Client: The surface this antibody Fv covers on HNT1, from Hepatospora eriocheir, takes in the N-terminal tail, the helix after it, and neighbouring loops and strands.

The target sequence is: MKQSCIFCDILKDNKNIIYQTDKVFVLFDRYPRSNSHFLIIPKEHSPHLTIVKDNDLSETILLAKRIAQFLGMNSYNICQNNVFGQIINHFHLHLIEANESGNVLSEEKDLDQNEYEKIVKEKTLLFRDLY

The starting binder is: VH: EVQLVQSGAEVKKPGASVKVSCKASGYTLRNDYMYWVRQAPGQGLEWIGEIFVYLYYTNFNEKFKSRATLTVDTSTSTAYLELSSLRSEDTAVYYCARSSDEDYWGQGTLVTVSS VL: DIQMTQSPSSLSASVGDRVTITCKASQNINKYLAWFQQKPGKAPKGLIRSADKLESGVPSRFSGSGSGTDFTLTISSLQPEDFATYYCQQEYDRVTTFGQGTKVEIK

In silico complex, binder last:
Amino acid sequence: MKQSCIFCDILKDNKNIIYQTDKVFVLFDRYPRSNSHFLIIPKEHSPHLTIVKDNDLSETILLAKRIAQFLGMNSYNICQNNVFGQIINHFHLHLIEANESGNVLSEEKDLDQNEYEKIVKEKTLLFRDLY
Amino acid sequence: EVQLVQSGAEVKKPGASVKVSCKASGYTLRNDYMYWVRQAPGQGLEWIGEIFVYLYYTNFNEKFKSRATLTVDTSTSTAYLELSSLRSEDTAVYYCARSSDEDYWGQGTLVTVSS
Amino acid sequence: DIQMTQSPSSLSASVGDRVTITCKASQNINKYLAWFQQKPGKAPKGLIRSADKLESGVPSRFSGSGSGTDFTLTISSLQPEDFATYYCQQEYDRVTTFGQGTKVEIK
């Protein structure tokens, strides 16, 4: 029986992380609902919004804002699930750019491993210029 | 209702590769760890590695890290272990297992490596 | 890696006997320990999780105890179907490890 959090495990291994600060890290969703579907995640493990430290919460939402500005997003959603609809019990924001067919209500795209790793590399290089 | 059904026995020569499949039914493969274990004849259980499908996260026993690959095809609900550069000591029964609220194991796949 | 050492490596017992198997971890693993039963030619079957919680469908004659580094599996009254090999597994670390196994044989 596995007793760890996948987000904490990814952070520890520093695998497939697009961008990170002292307090927050960014992943690309493996089942994206658009061409730009990011997970923005405080490094400190807190399950839900009401438990997240104010400074971590602030840095998380501000990073989401910076990414949306940087990518020139015109139409997008930010969503965050607490218990209901929450698959991974570690607070995180979804940032989903709407495109021709994408938003939080659209169908997920099932990326294969090669596609996922290619996107991670591309976004990692792009985000070097985030600030 | 949960089942893990593995591919059949394989006979391989040293230096070859083997790809063992593990088909899951009765649950969603997406949001959980799946791990692989092997057992050489007359020996104990040896953990090979794990995959978390949702994020393509893999983690390996260092012994296997350079030779083992874990993948999943979610369209067929099938996990795969590929082990390359086979040696005679890789002769074993290979198991897939799901470690969540309930313990589920595949039936095992015998891989025999002989010259 | 966290090393798991089982004792004894084998034992002989009669139906109705109380059987005790121990598992020692090389470092503190809290209660993140599982016990498995394996019969020849079969996959392992989970018995105990979190050191002392019975898996669904496991007979009440099986029990687990311990925390930290020292753990015990007990079969209160051995039945004919309990002759098997038993393994402990730690799930505390990301790299999980098994004990070497304890074979329970008919006397």

Consultant: A model that predicts structures supplies every pose and binding outcome here; none is measured. HC and LC mark the binder's heavy and light chains, each numbered sequentially, and residues without either label are the target's. Each design builds on the best design so far and is compared with it.

Client: Take HC tyrosine 33 to asparagine with HC phenylalanine 52 to tyrosine. Both original rings touch Ile6, and HC Tyr33 also meets Lys2 and hydrogen-bonds to Asp9. Should this design bind worse?

Consultant: Yes, it is predicted to be far worse. The model cannot place the binder reliably, and this pairing cannot tell us which mutation is responsible.

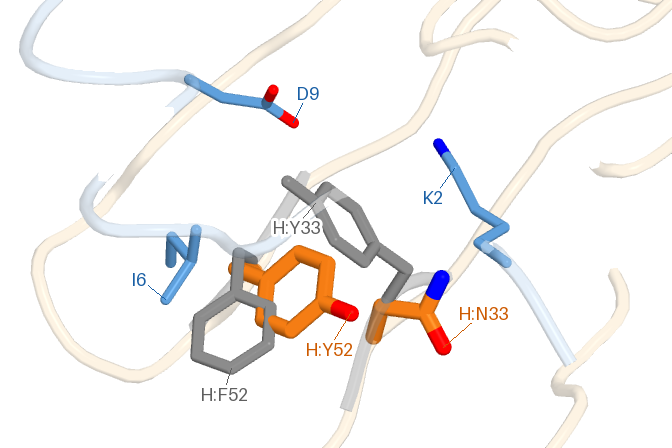
HC tyrosine 33 to asparagine and HC phenylalanine 52 to tyrosine near Lys2, Ile6 and Asp9, with old side chains gray, new ones orange and target residues blue. Throughout, dashed lines are the polar contacts of just the one model drawn; the description keeps to bonds found in a majority of the models.

Client: Which way does affinity move with HC phenylalanine 52 to tryptophan, beside Ile6, plus HC tyrosine 57 to aspartate? That tyrosine lies along Ile6, Asp9, Ile10 and Asp13, hydrogen-bonding to the last.

Consultant: Steeply downward in the prediction, with no dependable pose. Aspartate may repel the helix's own aspartates, or tryptophan may crowd the site; the effects aren't separable.

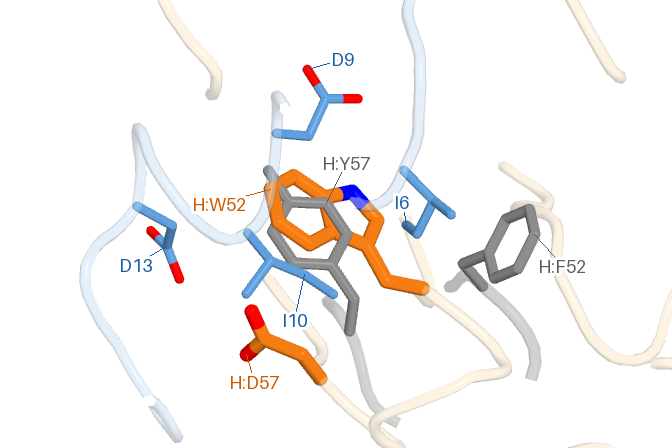
HC phenylalanine 52 to tryptophan and HC tyrosine 57 to aspartate, with Ile6, Asp9, Ile10 and Asp13.

Client: HC Tyr56 touches Arg30, Leu111, Asp112, Gln113 and Tyr116, hydrogen-bonding to Arg30 and the backbone of Leu111 and Gln113. What happens with HC tyrosine 56 to threonine?

Consultant: Predicted binding deteriorates sharply, and the placement becomes uncertain. Threonine has a hydroxyl, but is presumably too short to span those residues as a ring does.

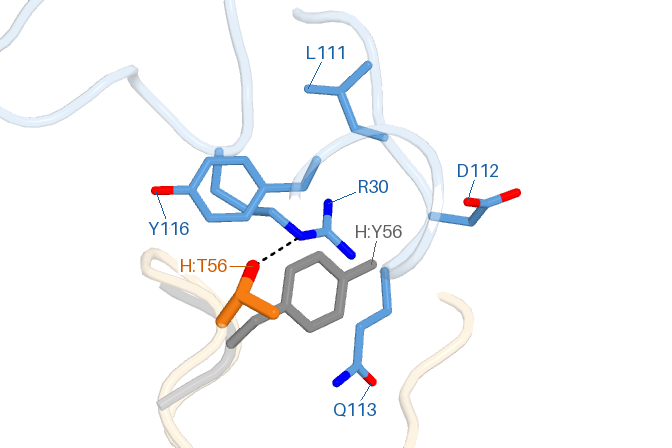
HC tyrosine 56 to threonine, with Arg30, Leu111, Asp112, Gln113 and Tyr116.

Client: Should HC tyrosine 57 to valine alone, replacing the ring along the helix, bind worse?

Consultant: Yes, the model rates it worse. Valine keeps Ile6 and Ile10 but misses Asp9 and Asp13, and HC Tyr33 loses its hydrogen bond to Asp9. LC Glu91 and LC Tyr92 gain contacts with Gln3, apparently too little to offset the reduced helix coverage.

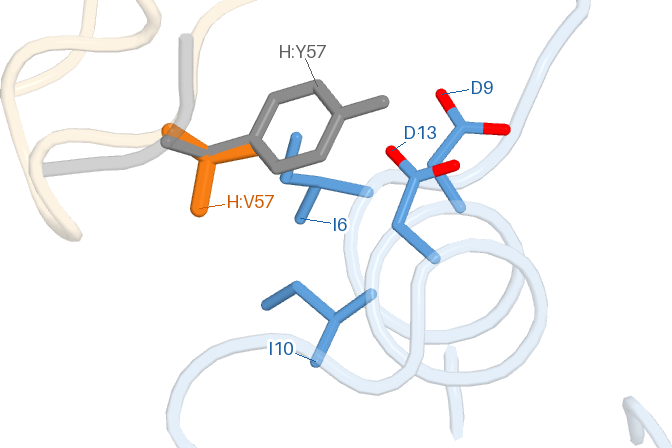
HC tyrosine 57 to valine, with Ile6, Asp9, Ile10 and Asp13.

Client: Where does affinity go with HC tyrosine 33 to serine plus HC tyrosine 54 to leucine? The first sits by Lys2, Ile6 and Asp9; the second hydrogen-bonds to Asp29 and rests against Tyr31 and Ile88.

Consultant: Far downward, as computed, and no trustworthy complex emerges. Two aromatic rings go at once, so either loss could account for it.

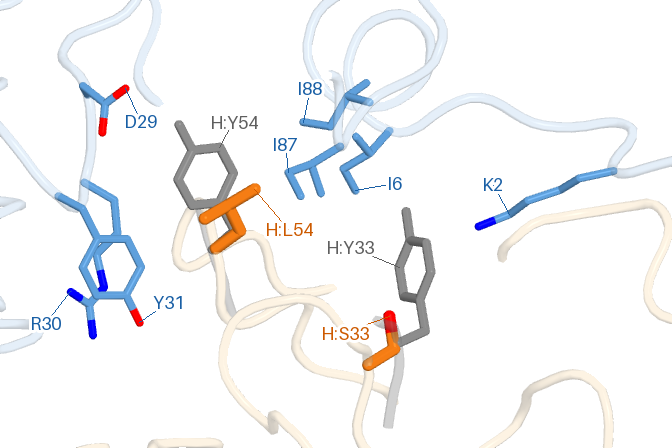
HC tyrosine 33 to serine and HC tyrosine 54 to leucine, with Lys2, Ile6, Asp29, Tyr31 and Ile88.

Client: HC Arg30, in CDR-H1, leans on Tyr31 and forms a salt bridge with Glu108. What does HC arginine 30 to phenylalanine do?

Consultant: Binding is expected to deteriorate. The ring still meets Tyr31, and LC Glu91 picks up Lys2, but the salt bridge is gone. Arginine's particular way of pairing with Glu108 may be what is missed.

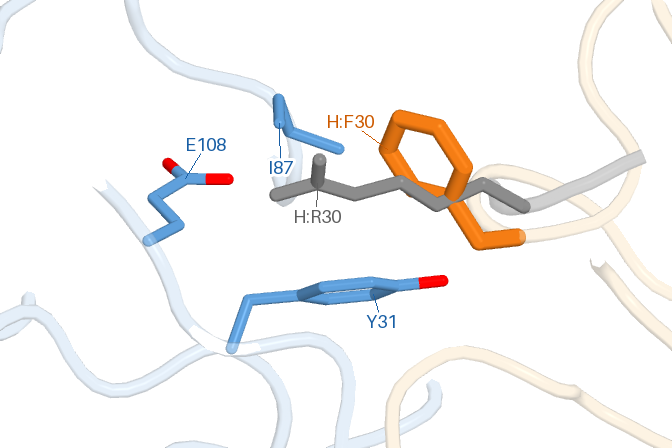
HC arginine 30 to phenylalanine, with Tyr31, Ile87 and Glu108.

Client: Should HC tyrosine 33 to asparagine by itself, at the Lys2, Ile6 and Asp9 contact, bind worse?

Consultant: Yes, far worse by prediction, without a settled pose. This mutation alone is enough to reproduce the first design's setback. A small polar side chain probably cannot replace the ring's broad contact at the start of the helix.

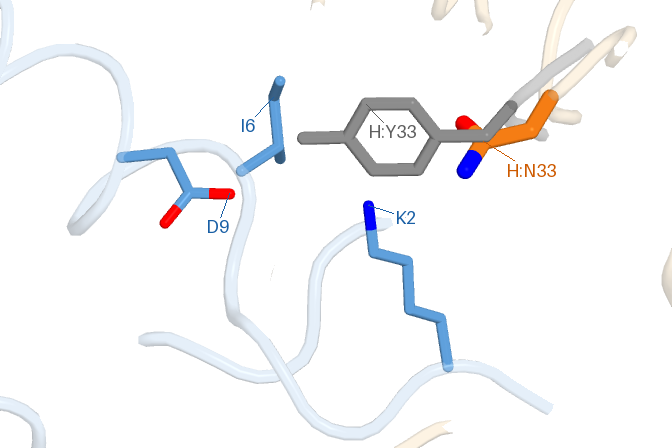
HC tyrosine 33 to asparagine, with Lys2, Ile6 and Asp9.

Client: Which way does affinity move with HC tyrosine 54 to isoleucine plus HC tyrosine 56 to phenylalanine? The originals hydrogen-bond to Asp29 and to Arg30, Leu111 and Gln113, respectively.

Consultant: Downward, the model suggests, and it is unsure where the binder sits. Both hydroxyls disappear, along with the ring at HC 54, so this design alone cannot assign the cost.

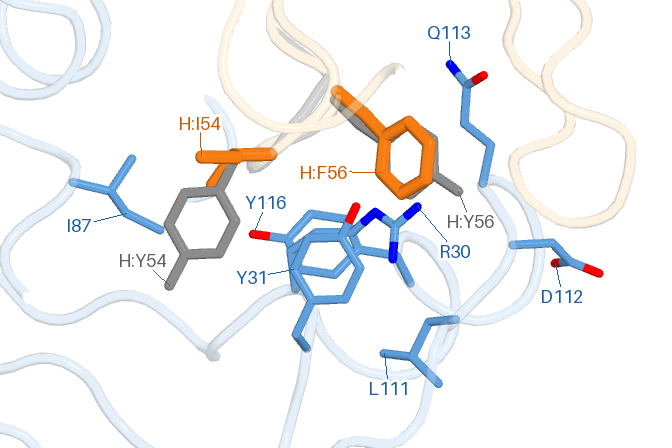
HC tyrosine 54 to isoleucine and HC tyrosine 56 to phenylalanine, with Arg30, Tyr31, Ile87, Leu111 and Gln113.

Client: What happens with HC arginine 30 to lysine, at the contact with Tyr31 and Glu108?

Consultant: Modelled binding falls a long way, with no reliable arrangement. Positive charge alone seems insufficient; arginine's flat guanidinium group may suit both neighbours. The contacts don't explain why lysine fares worse than phenylalanine.

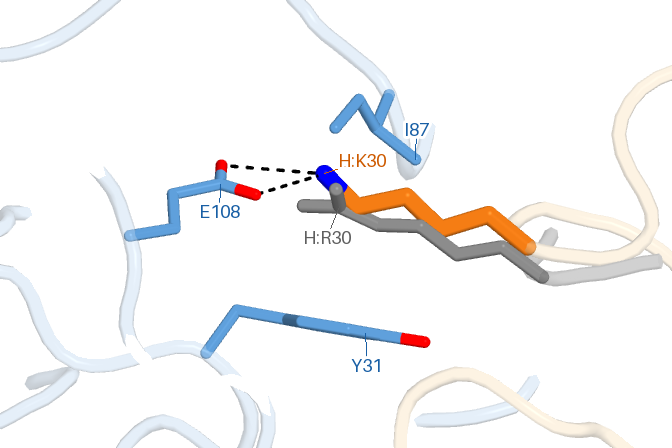
HC arginine 30 to lysine, with Tyr31, Ile87 and Glu108.

Client: Should HC tyrosine 56 to valine, between Arg30 and the stretch from Leu111 to Tyr116, bind worse?

Consultant: Yes, the prediction is far worse, and the pose is doubtful. Valine resembles threonine in shape, so short branched side chains seem inadequate here, whether polar or hydrophobic.

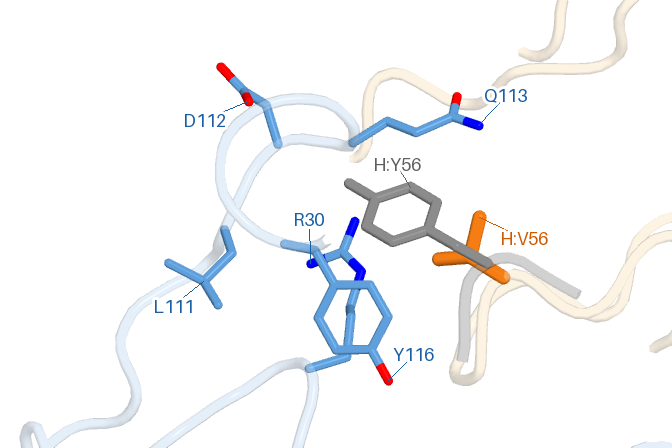
HC tyrosine 56 to valine, laid onto the earlier design's pose, with Arg30, Leu111, Asp112, Gln113 and Tyr116.

Client: Where does affinity go with HC tyrosine 56 to phenylalanine plus HC tyrosine 57 to phenylalanine? One hydrogen-bonds around Arg30, Leu111 and Gln113, the other to Asp13.

Consultant: Upward in the prediction, and both mutations are carried forward. HC Phe56 keeps Arg30, Asp112, Gln113 and Tyr116, while HC Phe57 keeps Ile6, Asp9, Ile10 and Asp13. Their hydrogen bonds vanish, as do the HC Tyr33 bond to Asp9 and the HC Tyr54 packing against Asp29, while LC Glu91 and LC Tyr92 engage Gln3.

The rings seem to matter more than the hydroxyls, though neither mutation can take sole credit. This also casts suspicion on HC Ile54 in the earlier pairing.

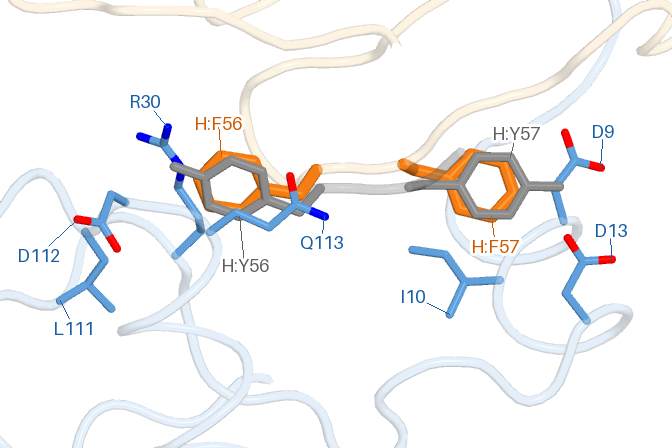
HC tyrosine 56 to phenylalanine and HC tyrosine 57 to phenylalanine, with Asp9, Ile10, Asp13, Arg30, Asp112 and Gln113.

Client: What happens with HC phenylalanine 52 to tyrosine plus LC asparagine 30 to serine? The phenylalanine now touches Ile6 and Ile88; the asparagine makes no lasting contact.

Consultant: Predicted binding improves, so both join the best design so far. HC Tyr52 keeps only Ile6, and LC Ser30 has no consistent partner either. The contacts don't explain the gain or show which mutation provides it.

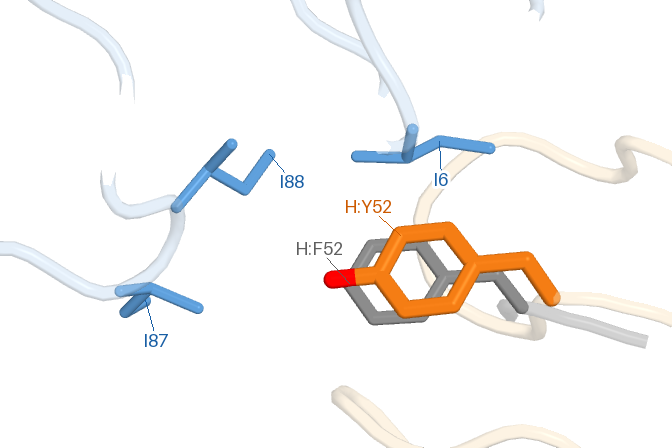
HC phenylalanine 52 to tyrosine, with Ile6, Ile87 and Ile88.

Client: HC Leu55, in CDR-H2, rests against Phe7 and Ile10. Should HC leucine 55 to phenylalanine bind worse?

Consultant: No, it is predicted to bind far better, and it is kept. The ring retains both contacts and reaches Leu27 and Leu39 in the strands, while HC Tyr54 settles against Asp29 and Arg30. Phenylalanine probably fills a hydrophobic pocket that leucine only partly occupies.

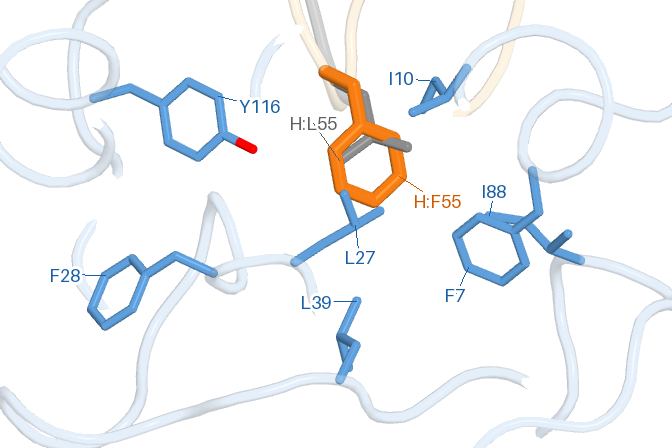
HC leucine 55 to phenylalanine, with Phe7, Ile10, Leu27, Phe28 and Leu39.

Client: Which way does affinity move with HC phenylalanine 55 to glycine, amid Phe7, Ile10, Leu27 and Leu39?

Consultant: Sharply downward in the model, which finds no convincing placement. Glycine likely leaves the pocket empty and may loosen the loop.

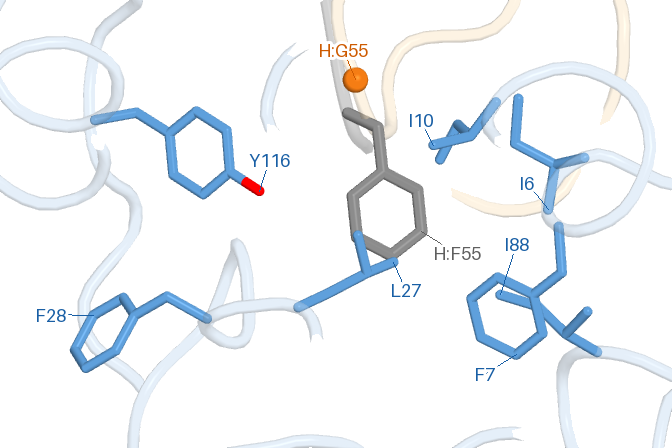
HC phenylalanine 55 to glycine, with Ile6, Phe7, Ile10 and Leu27.

Client: What happens with HC leucine 29 to phenylalanine plus HC phenylalanine 55 to leucine? The leucine only grazes Tyr31, while the phenylalanine occupies that pocket.

Consultant: Binding is expected to deteriorate greatly. HC Phe29 has no stable target contact, and HC Leu55 keeps Phe7 and Ile10 but loses Leu27 and Leu39, though HC Tyr52 gains Ile88. Undoing the pocket filling is the likely cause, but HC Phe29 may contribute.

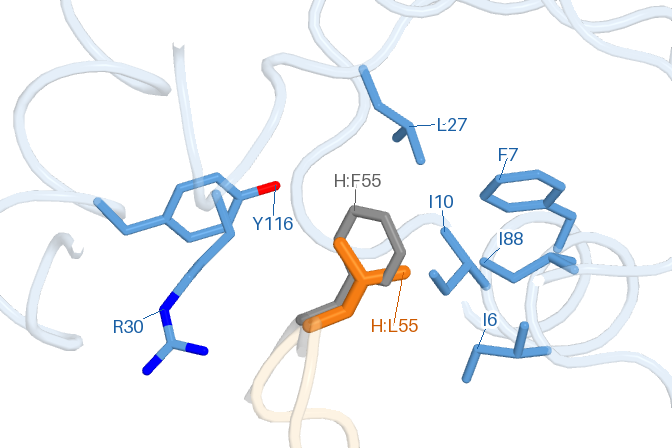
HC phenylalanine 55 to leucine, with Phe7, Ile10, Leu27 and Arg30.

Client: Which design is best overall?

Consultant: The one carrying HC Tyr52, HC Phe55, HC Phe56, HC Phe57 and LC Ser30. It is predicted to bind far better than the start, with a confidently modelled interface.

Its sequence is: VH: EVQLVQSGAEVKKPGASVKVSCKASGYTLRNDYMYWVRQAPGQGLEWIGEIYVYFFFTNFNEKFKSRATLTVDTSTSTAYLELSSLRSEDTAVYYCARSSDEDYWGQGTLVTVSS VL: DIQMTQSPSSLSASVGDRVTITCKASQNISKYLAWFQQKPGKAPKGLIRSADKLESGVPSRFSGSGSGTDFTLTISSLQPEDFATYYCQQEYDRVTTFGQGTKVEIK

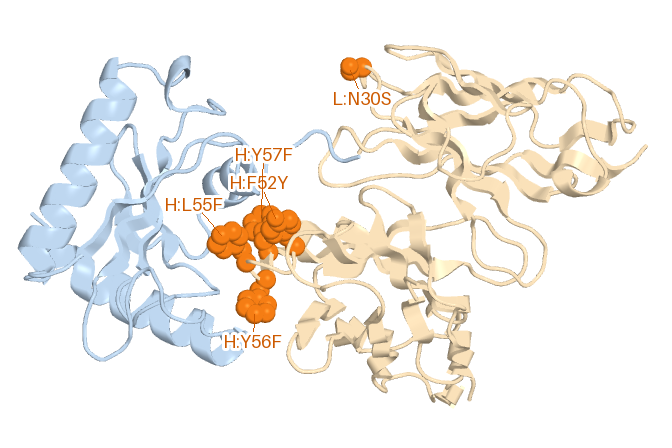
The final complex, with the target pale blue, the binder pale orange and side chains that differ from the start as orange spheres.

Client: So what does this target want from a binder?

Consultant: The predictions favor an aromatic CDR-H2: phenylalanine at HC 55 reaching Leu27 and Leu39, a ring at HC 56 between Arg30 and Tyr116, and another at HC 57 along the helix. Those last two can do without hydroxyls. Tyrosines at HC 52, against Ile6, and HC 54, bonded to Asp29, also look suitable, although both are tested only in paired mutations.

They also favor keeping HC Tyr33 against Lys2 and HC Arg30 paired with Glu108. The salt bridges from HC Glu50 to Lys2 and LC Arg94 to Asp13 persist, but are untested. They argue against small side chains at HC 33 and HC 55 to 57, and against assuming that lysine can stand in for arginine at HC 30.